The target is a pentapeptide repeat-containing protein from Enterobacteriaceae.

Target sequence: LPPSFMERDGDIIKGFNFSNSKFTYSDISHLHFDECRFTYSTLSDVVCSNTKFSSSDMNEVFLQYSMTTQQQPSFIDTTLKNTLI

Starting minibinder sequence: NKYMKRIKKINGIFRQALRDLANNTDDPEAKKLIKKVQNELEDALEDAKKKAKKGVDDVEVYEDYMEDVYKIIEKYKDDLNKVYDKVDKKRQ

All structures and outcomes here are computed rather than measured, with each effect judged by comparing predicted interfaces.

Round 1 applies Ile13Tyr/Tyr62Asp/Arg91Trp to the starting binder, and the result ranks far worse. Originally, binder Ile13 rests against target Phe18 and Ile28, binder Tyr62 hydrogen-bonds to target Asp11, and binder Arg91 to target Asn20. The mutant cannot be placed reliably on the target, so its contacts are unknown. Tyrosine may crowd a hydrophobic patch, and aspartate may repel target Asp11, but no single mutation can be blamed. The starting design remains the running best.

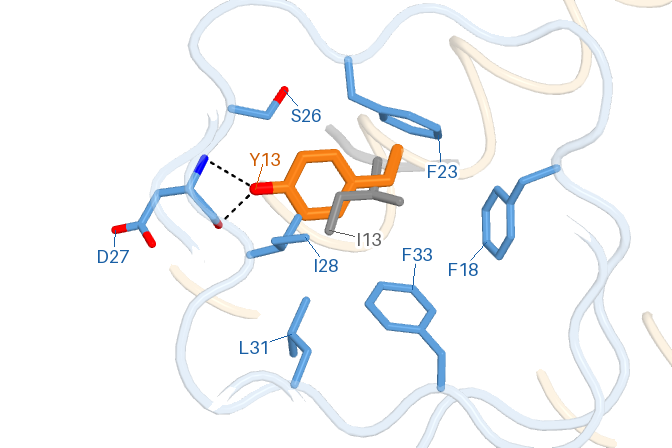
Binder Ile13Tyr near target Phe18, Phe23 and Ile28, with the old side chain in gray, the new one in orange and target residues in blue. The close-ups each come from a single predicted structure, whose polar contacts are dashed; the description keeps to bonds found in a majority of the models.

Round 2 tries Asp20Asn/Lys77Tyr, which is predicted to impair binding. In binder helix 1, the new asparagine touches target Ser21 and hydrogen-bonds to the backbone of target Lys22, just as the aspartate does. In helix 3, position 77 only grazes target Gly15 with either side chain. Both mutations remove a charge, but the contacts do not explain the decline, and neither is kept.

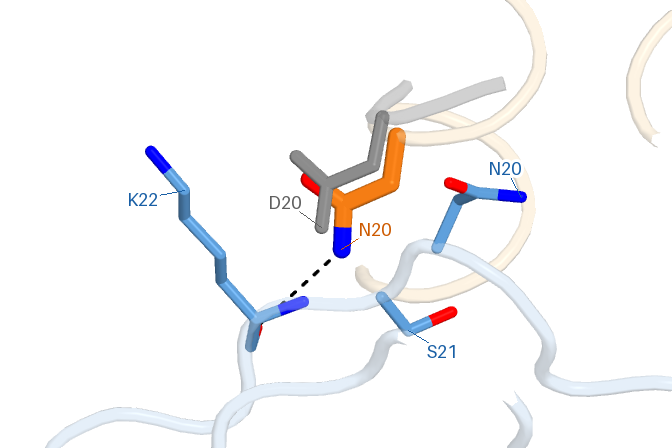
Binder Asp20Asn beside target Asn20, Ser21 and Lys22.

In round 3, Leu21Ala/Gln92His ranks better. Binder position 21 has no stable target contact before or after. At the binder's C-terminus, Gln92 only brushes target Tyr40, whereas histidine settles against it, plausibly because a flat ring suits an aromatic neighbor. Elsewhere the binder gains contacts with target Phe5, Gly15 and Phe23 and loses some with Asn17, Asn20 and Leu31. The credit cannot be divided, and both mutations enter the running best.

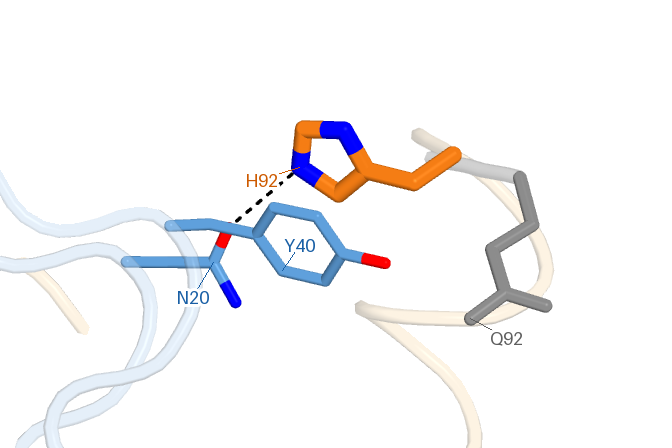
Binder Gln92His with target Asn20 and Tyr40.

Round 4 introduces Lys9Tyr/Gln16Tyr and is predicted to diminish binding sharply. Binder Lys9, in helix 1, forms a salt bridge with target Asp27, hydrogen-bonds to the side chain and backbone of target Ser29, and lies against target Leu31. Tyrosine, lacking the charged amine, merely leans on Asp27. Binder Tyr16 loses the glutamine's contact with target Phe23. The whole binder also shifts, and its Arg6 loses a salt bridge to target Asp11. The pair is discarded.

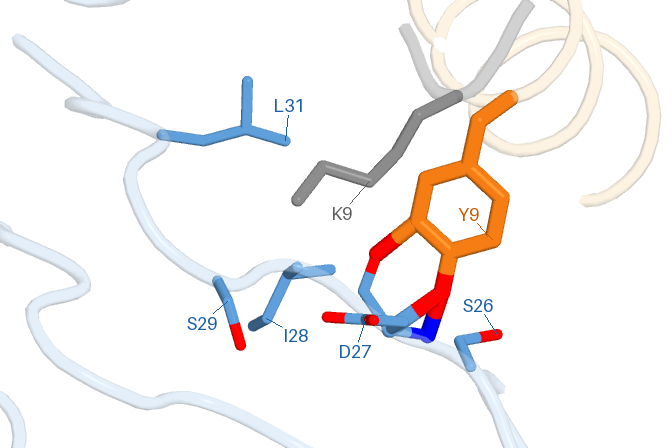
Binder Lys9Tyr facing target Asp27, Ser29 and Leu31.

Round 5, Ile13Val/Phe14Leu/Asp88Ser, is predicted to boost binding. Binder Val13 keeps target Phe18 and Phe23 and trades Ile28 and Leu31 for Phe33. Binder Leu14 retains target Phe16 and Phe18, while target Ile13 now meets binder Ile10 instead. Smaller aliphatic side chains may let helix 1 sit more snugly on these aromatic rings. In helix 3, Ser88 gives up the aspartate's salt bridge to target Arg37 but still hydrogen-bonds to target Asn20. All three mutations are carried forward, their separate effects unknown.

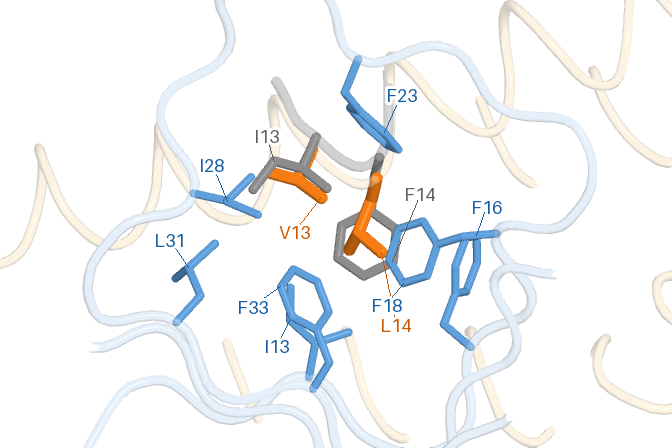
Binder Ile13Val/Phe14Leu among target Phe16, Phe18, Phe23 and Phe33.

With Val13Trp, round 6 ranks far worse. Tryptophan keeps the valine's partners, target Phe18, Phe23 and Phe33, and adds Ile28 and Phe38. One helical turn away, however, binder Lys9 loses its hydrogen bonds to target Ser29 and its contact with target Leu31. The bulky ring probably pushes that part of the helix out of position, so touching more hydrophobic residues need not help. Val13 stays.

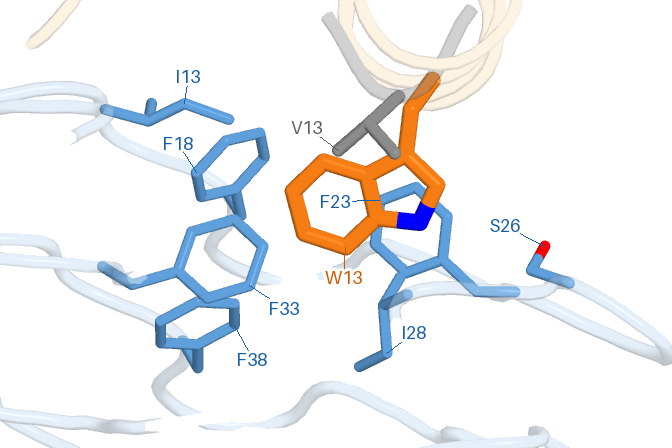
Binder Val13Trp amid target Phe18, Phe23, Ile28, Phe33 and Phe38.

Round 7 makes Glu63Ser/Lys77Arg/Ser88Ala, a set predicted to impair binding. All lie in binder helix 3. Ser63 makes fuller contact with target Met6 than the glutamate does, and Arg77 adds a hydrogen bond to the backbone of target Gly15. Binder Ala88 still touches target Tyr40 but has no hydroxyl to bond with target Asn20. That loss may outweigh the gains, though it is not tested alone. The running best is unchanged.

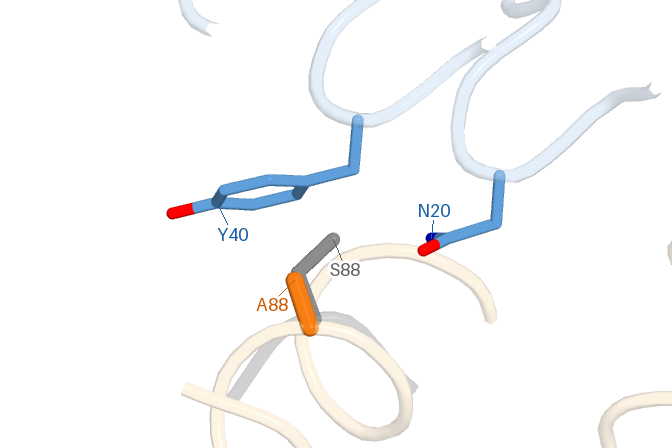
Binder Ser88Ala next to target Asn20 and Tyr40.

Tyr84Asn, in round 8, is predicted to improve binding. Binder Tyr84, in helix 3, rests against target Asn17 without a hydrogen bond. Asparagine preserves the contact and adds such a bond, with no changes seen elsewhere. An amide can both donate and accept hydrogen bonds, so it probably matches the target's own amide better than a large ring does. Asn84 joins the running best.

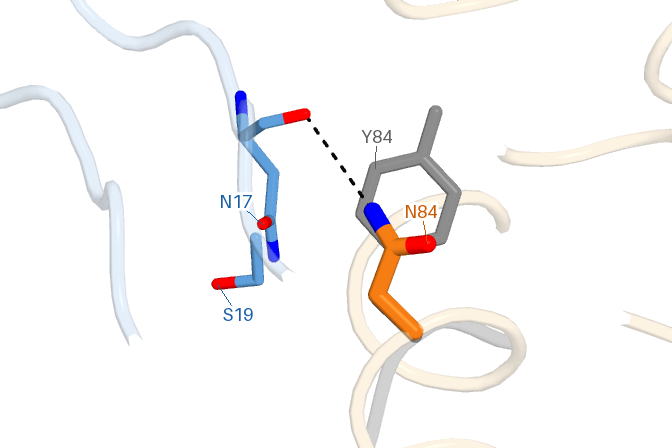
Binder Tyr84Asn beside target Asn17 and Ser19.

Round 9 tests Asn81Asp, which ranks about the same. The aspartate keeps binder Asn81's hydrogen bond to target Asn17 and adds a salt bridge to target Arg37. Nearby, binder Asn84 picks up target Ser19, while binder Lys77 loses target Gly15. These changes may offset each other, or the new charge pair may only repay the cost of shedding water. Asn81 is retained.

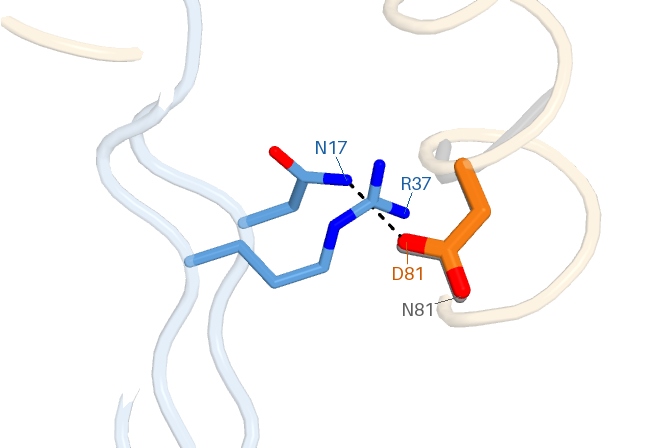
Binder Asn81Asp with target Asn17 and Arg37.

In round 10, Asn24Lys/Asp85Met is predicted to impair binding severely. Binder Lys24 preserves the asparagine's hydrogen bond to the backbone of target Asn20 and also lies against that residue. Binder Asp85 forms a salt bridge with target Arg37, whereas the uncharged methionine finds no lasting partner. Losing that bridge is the likelier cause, although the added positive charge at position 24 could contribute. Neither mutation is kept.

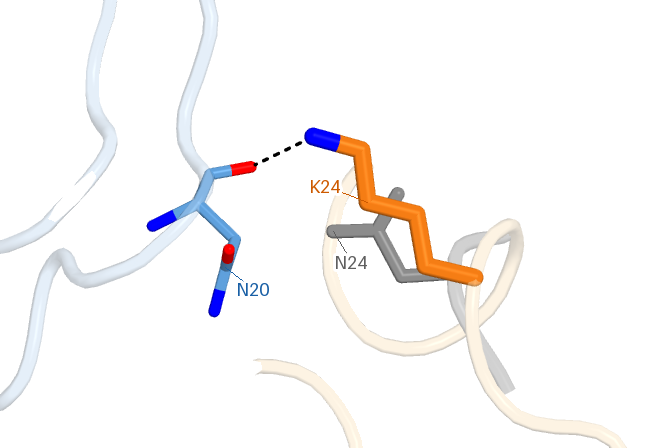
Binder Asn24Lys alongside target Asn20.

Round 11 combines Arg6Tyr/Ala17Gly/Asn24Leu and ranks worse. Binder Tyr6 touches target Pro2 in place of the arginine's salt bridge to target Asp11, which also loses its links to binder Ile10 and Tyr62. Binder Gly17 lacks the methyl group that sits against target Phe16 and Phe18, and glycine tends to destabilize helices. Binder Leu24 touches target Asn20, but its side chain cannot hydrogen-bond to the backbone there. Any of these helix 1 changes could matter, and all are dropped.

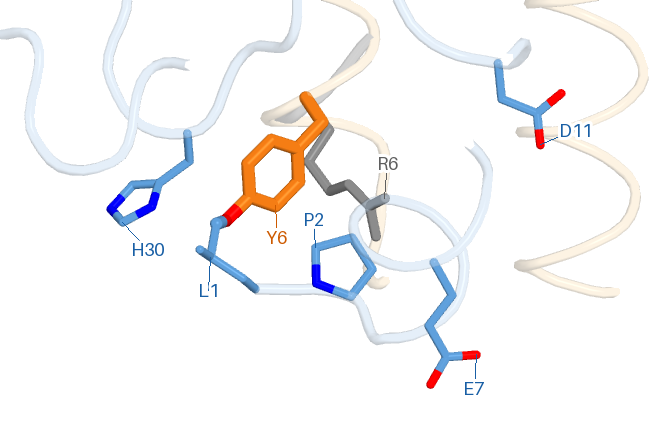
Binder Arg6Tyr near target Pro2, Glu7 and Asp11.

Lys9Ile/Gln16Glu, in round 12, is predicted to diminish binding greatly. Binder Glu16 stays against target Phe23, as the glutamine does. Binder Ile9 only skims target Asp27 and Leu31, with neither the salt bridge nor the hydrogen bonds to target Ser29. Together with round 4, this suggests that the site needs lysine's reach and charged tip, though position 16 changes in both rounds. The running best stands.

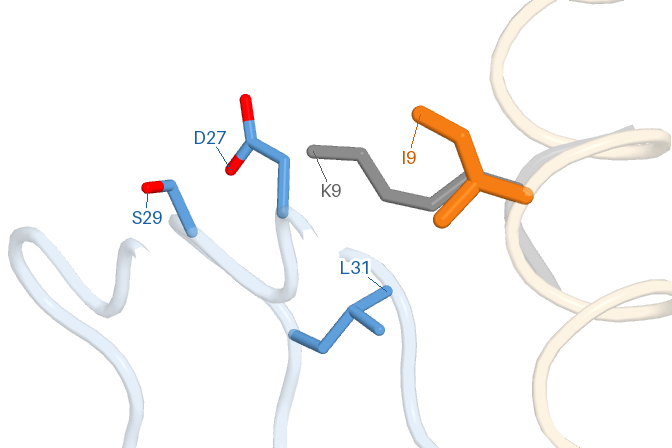
Binder Lys9Ile opposite target Asp27, Ser29 and Leu31.

Round 13 brings Tyr3Leu/Val13Leu and leaves predicted binding essentially unchanged. Binder position 3 goes from no stable contact to a glancing one with target Phe5. Binder Leu13 keeps target Phe23 but exchanges Phe18 and Phe33 for Ile28. This patch seems to accept several aliphatic shapes, in contrast to the aromatic side chains of rounds 1 and 6. The pair is not adopted.

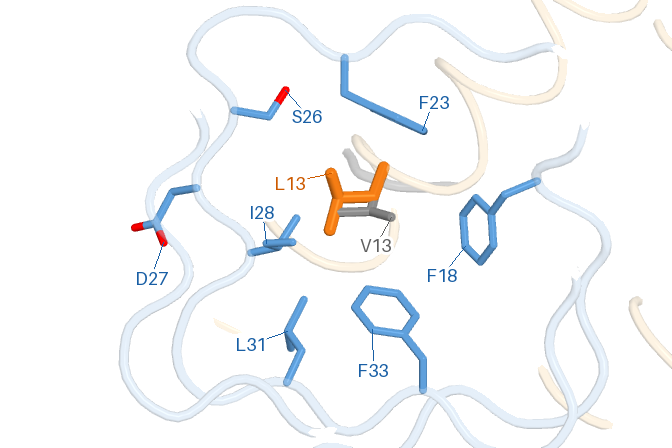
Binder Val13Leu among target Phe18, Phe23, Ile28 and Phe33.

In round 14, Lys77Ser ranks about level with the running best. Binder Lys77 lies against target Gly15, which the shorter serine scarcely reaches. The lysine forms no salt bridge with the target, and neither its length nor its charge appears to add much here. Lys77 stays in place.

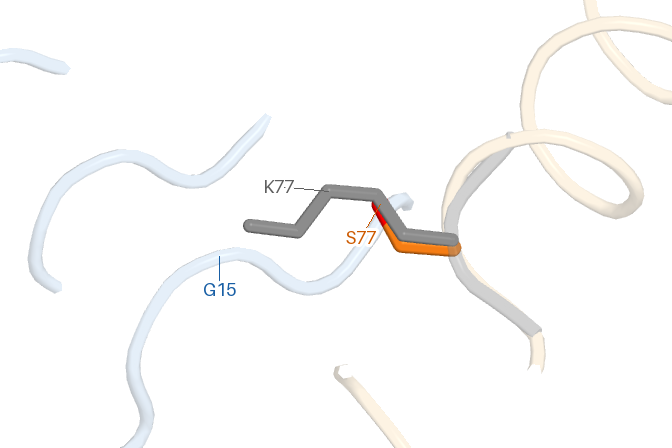
Binder Lys77Ser beside target Gly15.

Round 15 tries Asn81Met/Val87Gln, and the design ranks far worse. Methionine loses binder Asn81's hydrogen bond to target Asn17, a bond that the tolerated aspartate of round 9 preserves. Binder Val87 sits against target Asn20, while glutamine makes only faint contact. Binder Arg91 gains target Tyr40, and binder Lys77 loses target Gly15. A looser fit of helix 3 against the target's asparagines is a plausible cause, and both mutations are rejected.

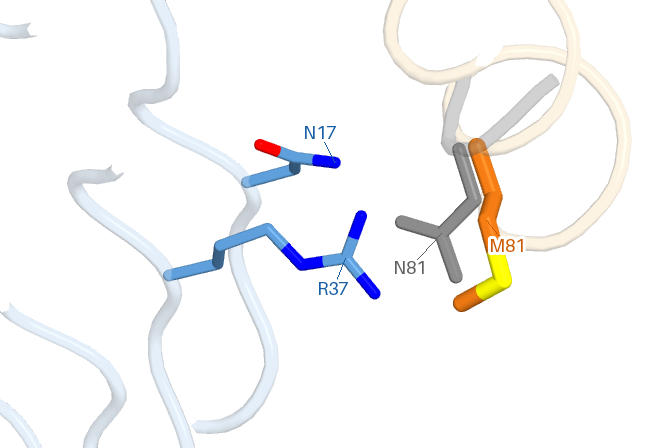
Binder Asn81Met near target Asn17 and Arg37.

Round 16, Asn24Leu/Met66Glu/His92Gln, is predicted to diminish binding. Binder Leu24 again forfeits the hydrogen bond to the backbone of target Asn20, and binder Gln92 gives up most of the histidine's contact with target Tyr40. Binder position 66 hardly reaches target Ile12 with either side chain, but nearby binder Tyr70 loses its hydrogen bond to that residue's backbone. New contacts from binder Arg91 to target Asn20 and Tyr40 apparently do not compensate, and the set is dropped.

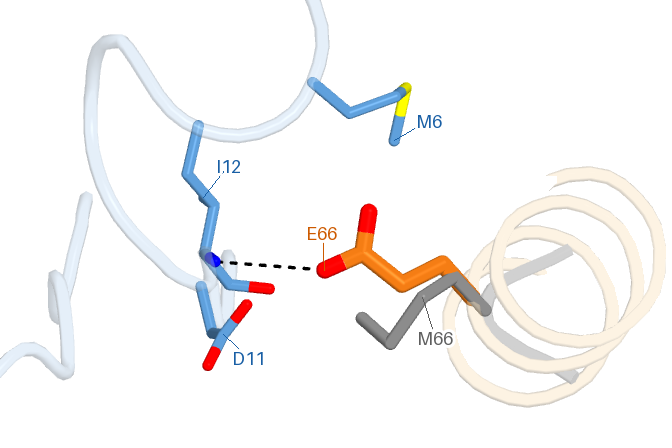
Binder Met66Glu with target Met6, Asp11 and Ile12.

The overall best is the design from round 8, which carries Ile13Val/Phe14Leu/Leu21Ala/Tyr84Asn/Asp88Ser/Gln92His. It ranks far better than the starting binder, and its interface is predicted with confidence.

Final sequence: NKYMKRIKKINGVLRQALRDAANNTDDPEAKKLIKKVQNELEDALEDAKKKAKKGVDDVEVYEDYMEDVYKIIEKYKDDLNKVNDKVSKKRH

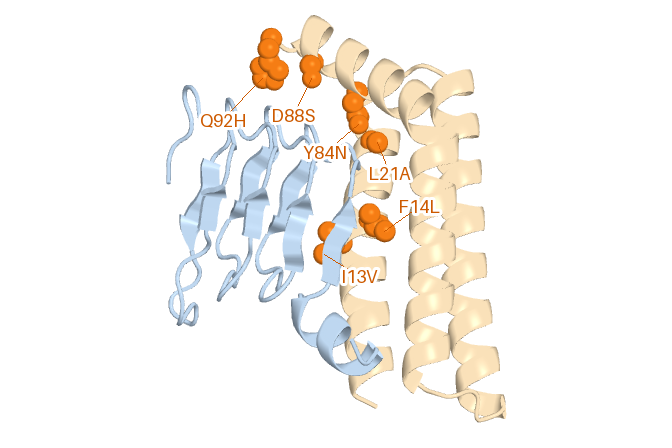
The whole final complex, with the target in pale blue, the binder in pale orange and side chains that differ from the start as orange spheres.

Against this target, the predictions favor compact hydrophobic side chains in the middle of binder helix 1. Val13, Leu14 and Ala17 cover target Phe16, Phe18, Phe23 and Phe33, and leucine also appears acceptable at position 13. Beside that patch they favor long, positive side chains, with binder Lys9 at target Asp27 and Ser29, and binder Arg6 at target Asp11. Binder Tyr62 also hydrogen-bonds to Asp11, while binder Asp20, Asn24 and Tyr70 bond to the target's backbone.

Toward the end of helix 3, the predictions favor short polar side chains: binder Asn81 and Asn84 for target Asn17, binder Asp85 for target Arg37, and binder Ser88 for target Asn20. Binder Val87 and His92 add close contact with target Asn20 and Tyr40, respectively.

They disfavor large aromatic rings at binder position 13, removal of the charges at 6, 9 and 85, and nonpolar replacements at 24, 81 and 88. The evidence is most direct for asparagine at 84 and against tryptophan at 13, since the other preferences are inferred from contacts and from mutations made together.